Substitutions in a minibinder against a bacterial sigma-70 family RNA polymerase sigma factor

Target sequence: MDEYFVLQDKPIAFAVNGQTVIVDSEKLAKALLCLSEGWREIILMRYYLQLRDRQIAALLGKPCTTVNYQKNAALKQLRTEMEKINDEE

Starting binder, 76 residues: GPYSIYDLILDIYDIKLSEEQKQKYSELMQLHQPFANPKKPHYYNGKEISDEEFDKRRKIMKKRMLKFIKEVKKEQ

The predicted pose of the binder on its target:
């Protein structure tokens, strides 16, 4: 399967589920780095690998309800971290 | 797709789109499609373009999507 390459300003690469995910927003990448590794993995699996909660739960050995809870908590923290970055600039 | 960052942004800010706004969002995502493929040579409207022009256009489309999301957020 061909790998697609897209040139972006200051992309940051993350390793998740044996794949490399490229985040092409500096602000979002900085916010993702503030999350715990487990919460970051859930966000990256959900939005960049487009896995459903059930698939993520199976991969991580967690209940589906835990994945959903942690995903929502991670989104809340991401919002806080994104707002902090905006205020500092 | 390769522009899943926008779905994440919508969920970070808990932004809900009306049916009209969903249509506009889909149209903007479709406009991004020519710039999601990194395979060279790069094309736009049937004409080959440079790597620099490709990156410039990709940035323009990103700004348009973020502007749309910002405007939706203001209306809520």

The site was a largely helical surface of the target, formed by L28, I43, Y47, Y48, L75, L78, R79, M82 and N86, with D24 and Q50 in loops. Every structure and every effect on binding described here is a computed prediction, not a measurement.

The starting binder met this surface mainly through its first helix. Its I5 lay against target L28, L8 against L28, I43 and Y47, I12 against L78 and R79, and Y13 against R79. Binder D11 touched Y47 and L75 and hydrogen-bonded to Y47. Binder S4 hydrogen-bonded to the backbone of Y47, the backbone of G1 did so to Q50, and R58 in the third helix formed a salt bridge with target D24. Each candidate was compared with its parent sequence, the best design up to that point, and all substitutions were in the binder.

The first candidate carried S4Y and P38V, and predicted binding was essentially unchanged. At binder position 4, a ring resting against target Y48 replaced the serine's hydrogen bond to the Y47 backbone. The binder shifted, and G1 lost its bond to target Q50. Position 38, in a loop, had no lasting target contact with either residue. The new packing may have roughly offset the lost bonds. The parent sequence was kept.

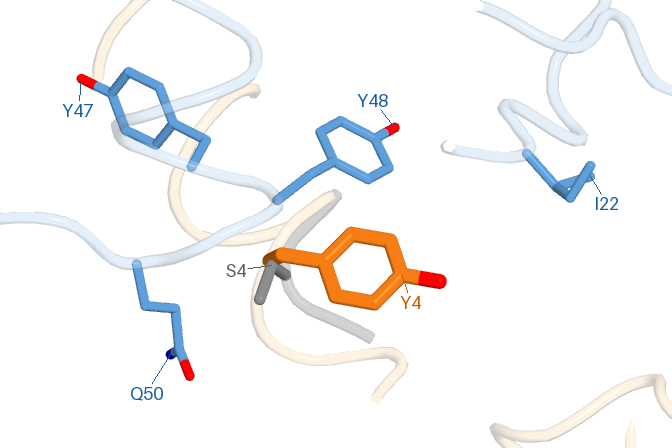
S4Y near target Y47, Y48 and Q50, with the old side chain gray, the new one orange and target residues blue. Here and below, any dashes link polar atoms that lie close in one sampled model; the text counts only contacts that most of the models share.

With D11Y and I12D, predicted binding was far weaker, and the binder could not be placed reliably. The tyrosine removed the carboxylate that had bonded to target Y47, while the aspartate put a charge where isoleucine had met target L78 and R79. Burying a charge beside a leucine is generally costly, but either change could have been responsible.

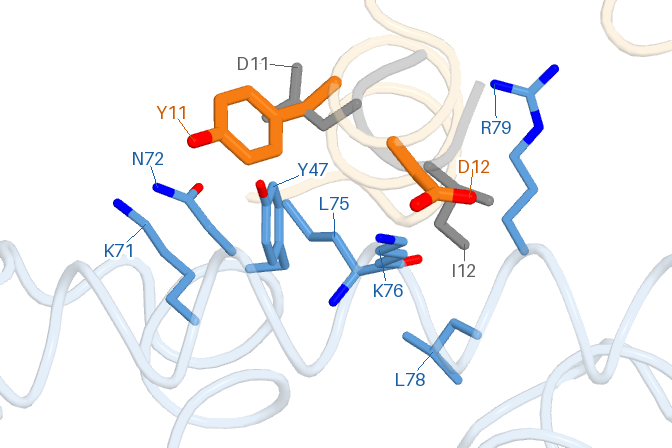
D11Y and I12D laid onto the parent's pose, near target Y47, L75, L78 and R79.

The candidate combining I12W and R58A was predicted to bind much worse, with no dependable bound arrangement. Tryptophan is hydrophobic but may have been too bulky for the space by target L78 and R79. Alanine at binder position 58 also could not make the salt bridge to target D24, so size alone could not be blamed.

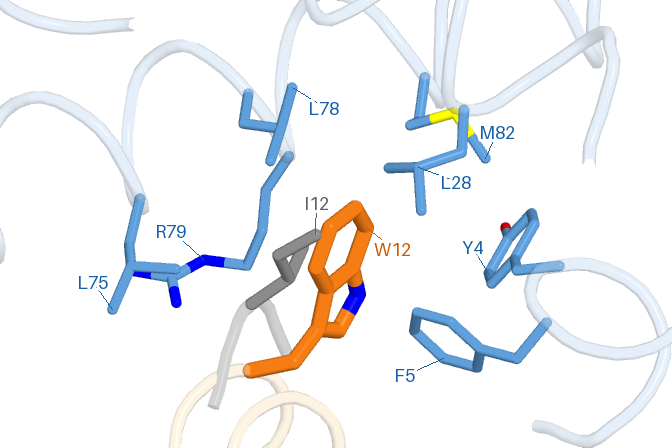
I12W with target L28, L75, L78, R79 and M82.

S4A with H32L made predicted binding stronger. Binder A4 gave up the hydrogen bond to target Y47 and set its methyl group against Y48, while position 32, in the second helix, stayed without a stable target contact. The binder shifted and lost the bonds from G1 to target Q50 and from R58 to target D24, which now paired with binder K62. Alanine favors helices and may have fitted snugly by Y48, although an indirect effect of L32 was also possible. This candidate became the parent sequence.

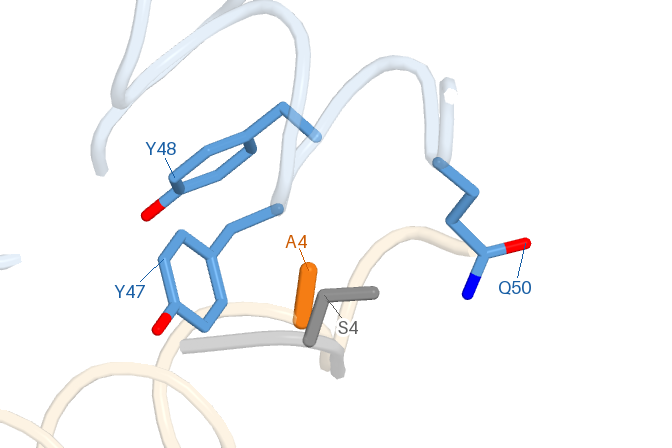
S4A with target Y47, Y48 and Q50.

I12W together with Y13M was predicted to bind far more weakly. The model gave no trustworthy placement in place of the parent's contacts from I12 to target L78 and R79 and from Y13 to R79. Tryptophan at position 12 had now fared badly with and without R58, which suggested a poor fit, though the loss of the neighboring ring may have contributed.

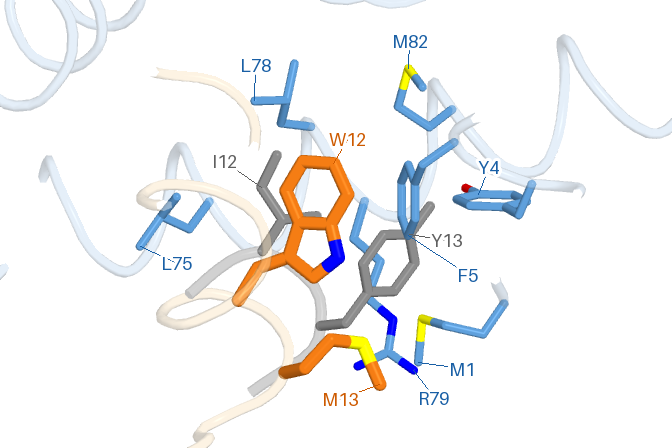
I12W and Y13M with target L75, L78, R79 and M82.

For I5F, I12E and Y13L, predicted binding was much weaker and the complex was left uncertain. Phenylalanine added bulk where binder I5 had touched target L28, glutamate brought a charge toward target L78, and leucine replaced the ring against target R79. Any attraction between glutamate and that arginine was apparently not enough to compensate.

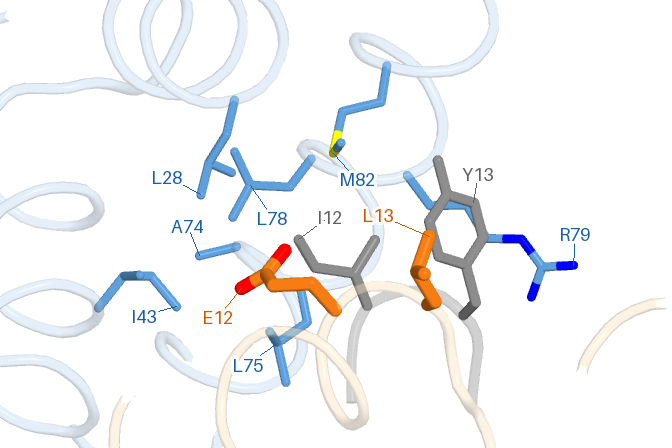
I12E and Y13L laid onto the parent's pose, near target L75, L78, R79 and M82.

The next candidate, D11W with Y13M, was predicted to bind far worse and yielded no reliable complex. Binder I12 was intact, so retaining it was not sufficient. A large indole had replaced the short aspartate that bonded to target Y47 beside L75, and a flexible methionine had replaced the ring on target R79. Crowding or lost packing could each have mattered.

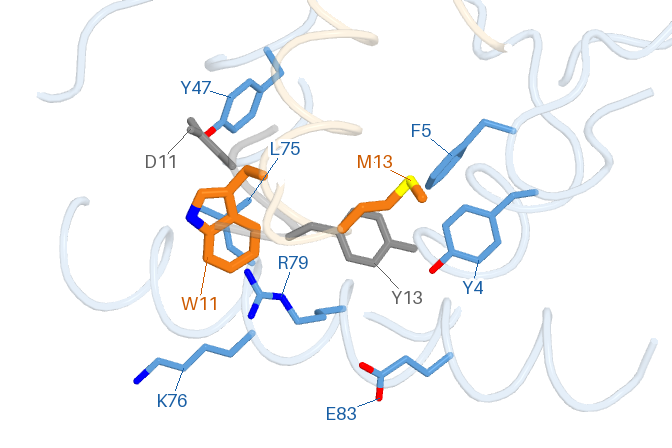
D11W and Y13M with target Y47, L75, R79 and E83.

A4I, I5L and L8F together weakened predicted binding. Binder F8 kept the leucine's contacts with target L28, I43 and Y47 and also reached Y48, L75 and L78. However, the binder shifted: I4 lost hold of target Y48, L5 left L28 and only grazed Y47 and Y48, and the bridge from binder K62 to target D24 disappeared. The larger ring may have gained its contacts by displacing the rest of the helix. The parent sequence stayed.

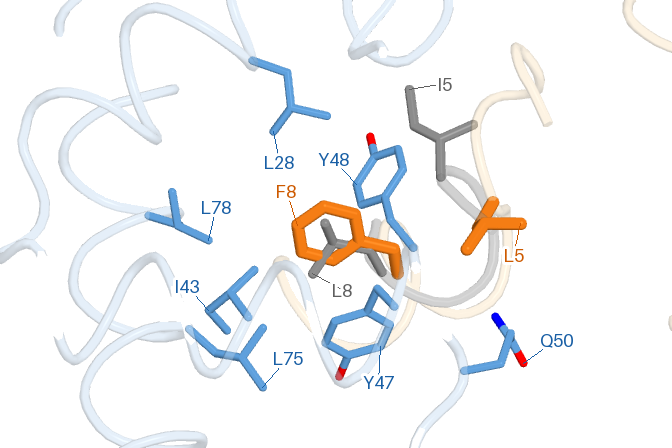
L8F and I5L with target L28, I43, Y47, Y48, L75 and L78.

Predicted binding was far weaker with D11S, I12S and Y13W. Binder S11 preserved the aspartate's contacts, including the hydrogen bond to target Y47, and binder D7 now lay against that tyrosine. W13 extended from target R79 to M82 and E83, hydrogen-bonding to the glutamate. S12 still touched R79 but no longer reached target L78. That missing hydrophobic contact was the likeliest cause, and the gains around it did not make up the difference.

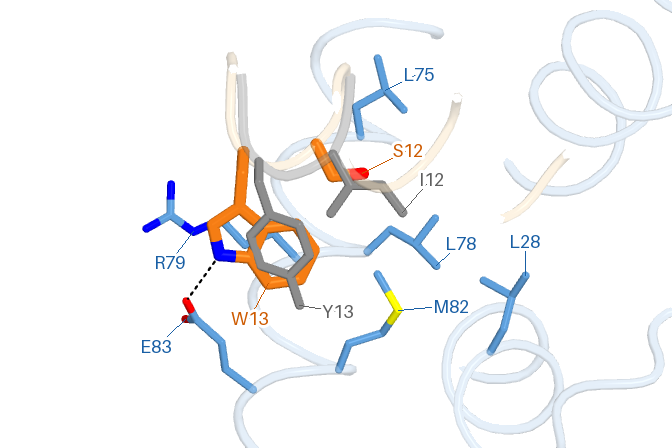
Y13W and I12S with target L78, R79, M82 and E83.

A candidate with only I12E and Y13L was predicted to bind much more weakly, again without a credible placement. The same pair had appeared alongside I5F, so the phenylalanine was not needed for the loss. Altering the two side chains that covered target L78 and R79 was enough, though their shares could not be separated.

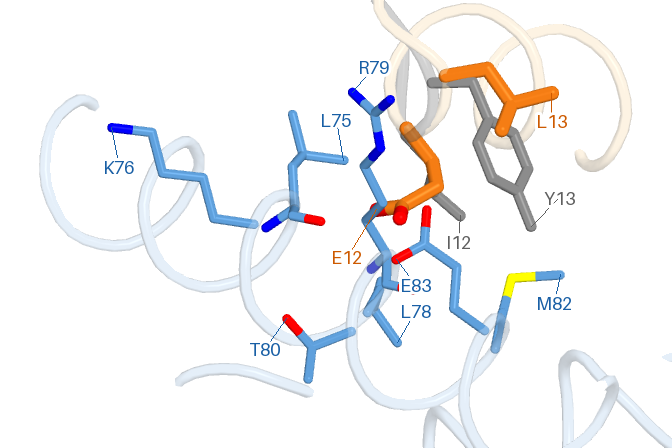
I12E and Y13L laid onto the parent's pose, near target L75, L78, R79, M82 and E83.

With G1S, D7L and Y13D, the binder was predicted to bind worse. Position 1 traded a faint contact with target Q50 for one with Y48, and position 7 remained at the fringe of target Y47. D13 left target R79 and hydrogen-bonded to the target's Y4, while binder I9 gained a contact with the target's F5. Despite its opposite charge, aspartate did not pair with R79, which suggested that the arginine was better served by a ring lying along it.

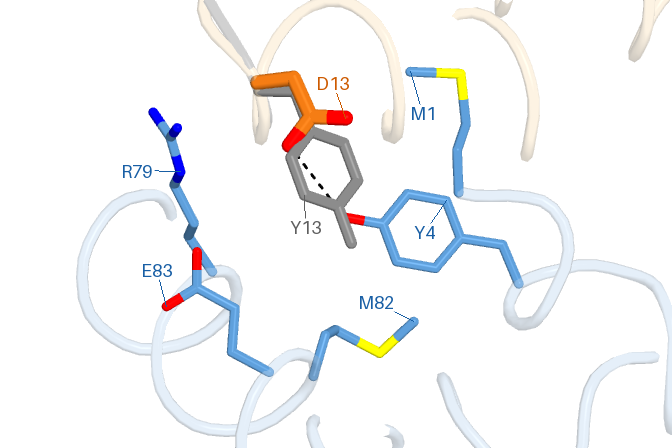
Y13D with target Y4, R79, M82 and E83.

G1K and I5V left predicted binding about the same. Binder K1 lay against target Q50, which glycine had only brushed, and V5 kept the contact with target L28. Valine is a shorter branched relative of isoleucine and seemed able to do the same job. Neither substitution was carried forward.

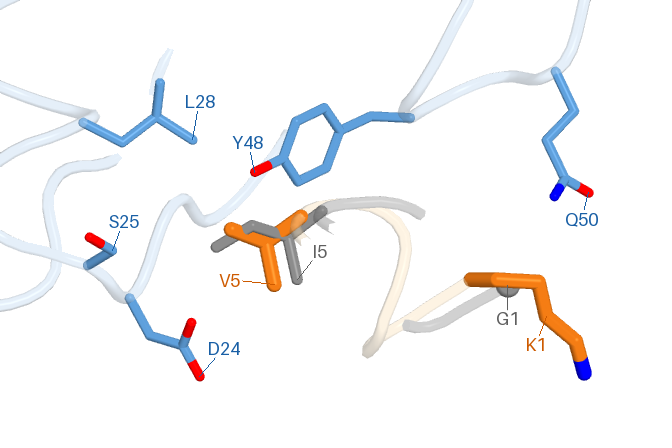
I5V and G1K with target L28, Y48 and Q50.

L8I with K62G gave weaker predicted binding. Binder I8 retained target Y47 but lost L28 and I43, and G62 could not bridge to target D24. As the binder shifted, its R58 took over that bridge, A4 gained target Y47, and I12 gained target L75 while D11 lost it. Since the bridge was replaced, the poorer reach of isoleucine, which branches closer to the backbone than leucine, was the more plausible cause.

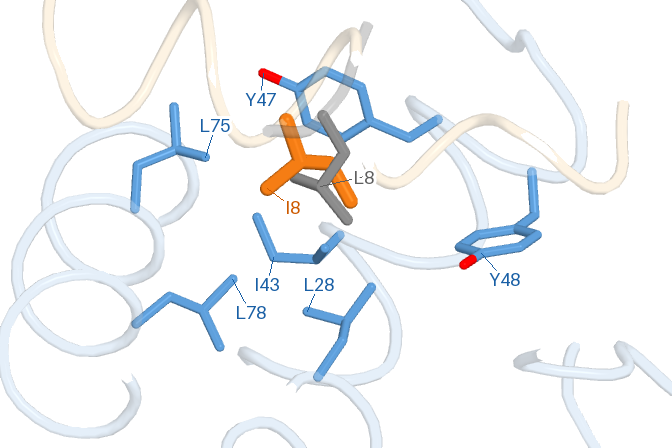
L8I with target L28, I43, Y47, L75 and L78.

The combination of A4K, L8R and K62P was predicted to bind far worse, and no convincing complex emerged. Arginine brought a charge to the hydrophobic patch of target L28, I43 and Y47, and a long lysine replaced the methyl against target Y48. Proline removed the bridge to target D24 and could have distorted the binder's third helix. Any of these might have sufficed.

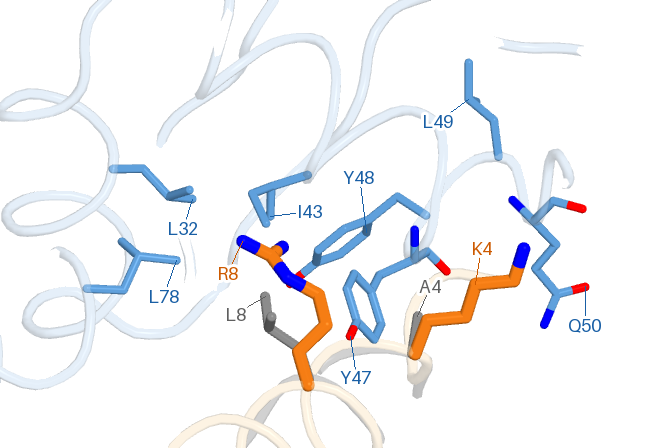
L8R and A4K laid onto the parent's pose, near target I43, Y47, Y48 and L78.

Predicted binding also fell sharply with L8H, Y13N and K62F, leaving the binder's position unresolved. Histidine made position 8 more polar opposite target L28 and I43, asparagine offered target R79 little surface, and phenylalanine had no charge for target D24. With all these anchors altered at once, no single one could be blamed.

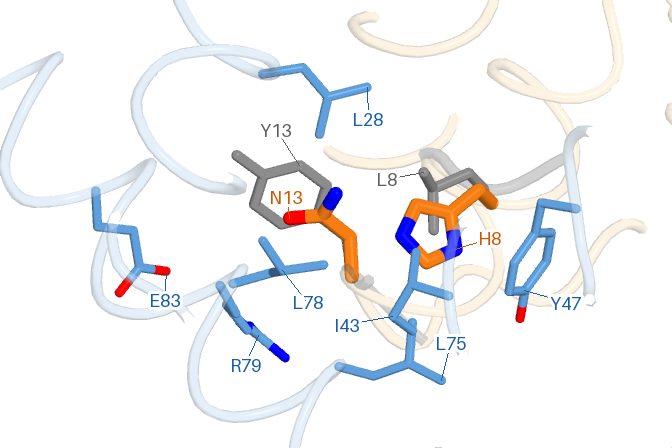
L8H and Y13N laid onto the parent's pose, near target L28, I43, Y47 and R79.

The candidate bearing G1S, Y3Q and I5P was predicted to bind more tightly. Binder P5 rested against target Y48, whereas isoleucine had touched L28. S1 skimmed target Q50 as glycine had, and Q3 gained a slight contact there. Binder R58 regained its bridge to target D24, alongside K62. Proline is often well tolerated in a helix's first turn and packs well against aromatic rings, which may explain the gain, but its effect was not isolated. All three substitutions were kept.

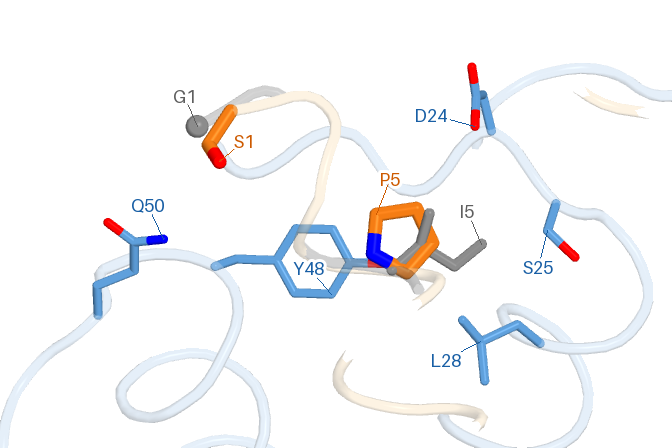
I5P and G1S with target L28, Y48 and Q50.

That candidate was the best overall. It carried G1S, Y3Q, S4A, I5P and H32L, and was predicted to bind far better than the starting binder, with a confidently modelled interface.

Final binder: SPQAPYDLILDIYDIKLSEEQKQKYSELMQLLQPFANPKKPHYYNGKEISDEEFDKRRKIMKKRMLKFIKEVKKEQ

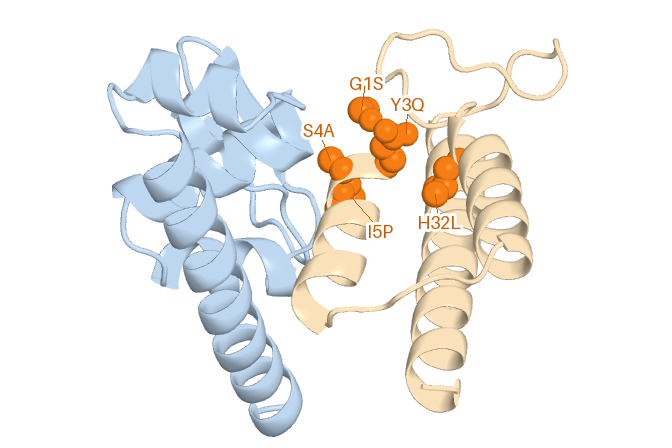
The final complex, with the target pale blue, the binder pale orange and side chains that differ from the start as orange spheres.

Overall, the predictions favored a helix anchored by medium-sized aliphatic side chains: leucine at binder position 8 against target L28, I43 and Y47, and isoleucine at 12 against L78 and R79. They also favored a short hydrogen-bonding residue at 11 for target Y47, tyrosine at 13 along R79, compact alanine and proline at 4 and 5 against Y48, and positive charges at 58 and 62 facing D24. Position 5 appeared the most adaptable of the first helix's hydrophobic contacts.

Candidates with polar, charged or larger residues at 8 or 12, large aromatics at 11, or any tested replacement of Y13 were all predicted to bind worse. Since those substitutions always came in combination, they are best avoided as likely liabilities rather than proven ones. Extra contacts nearby did not rescue predicted binding once the hydrophobic anchors were disturbed.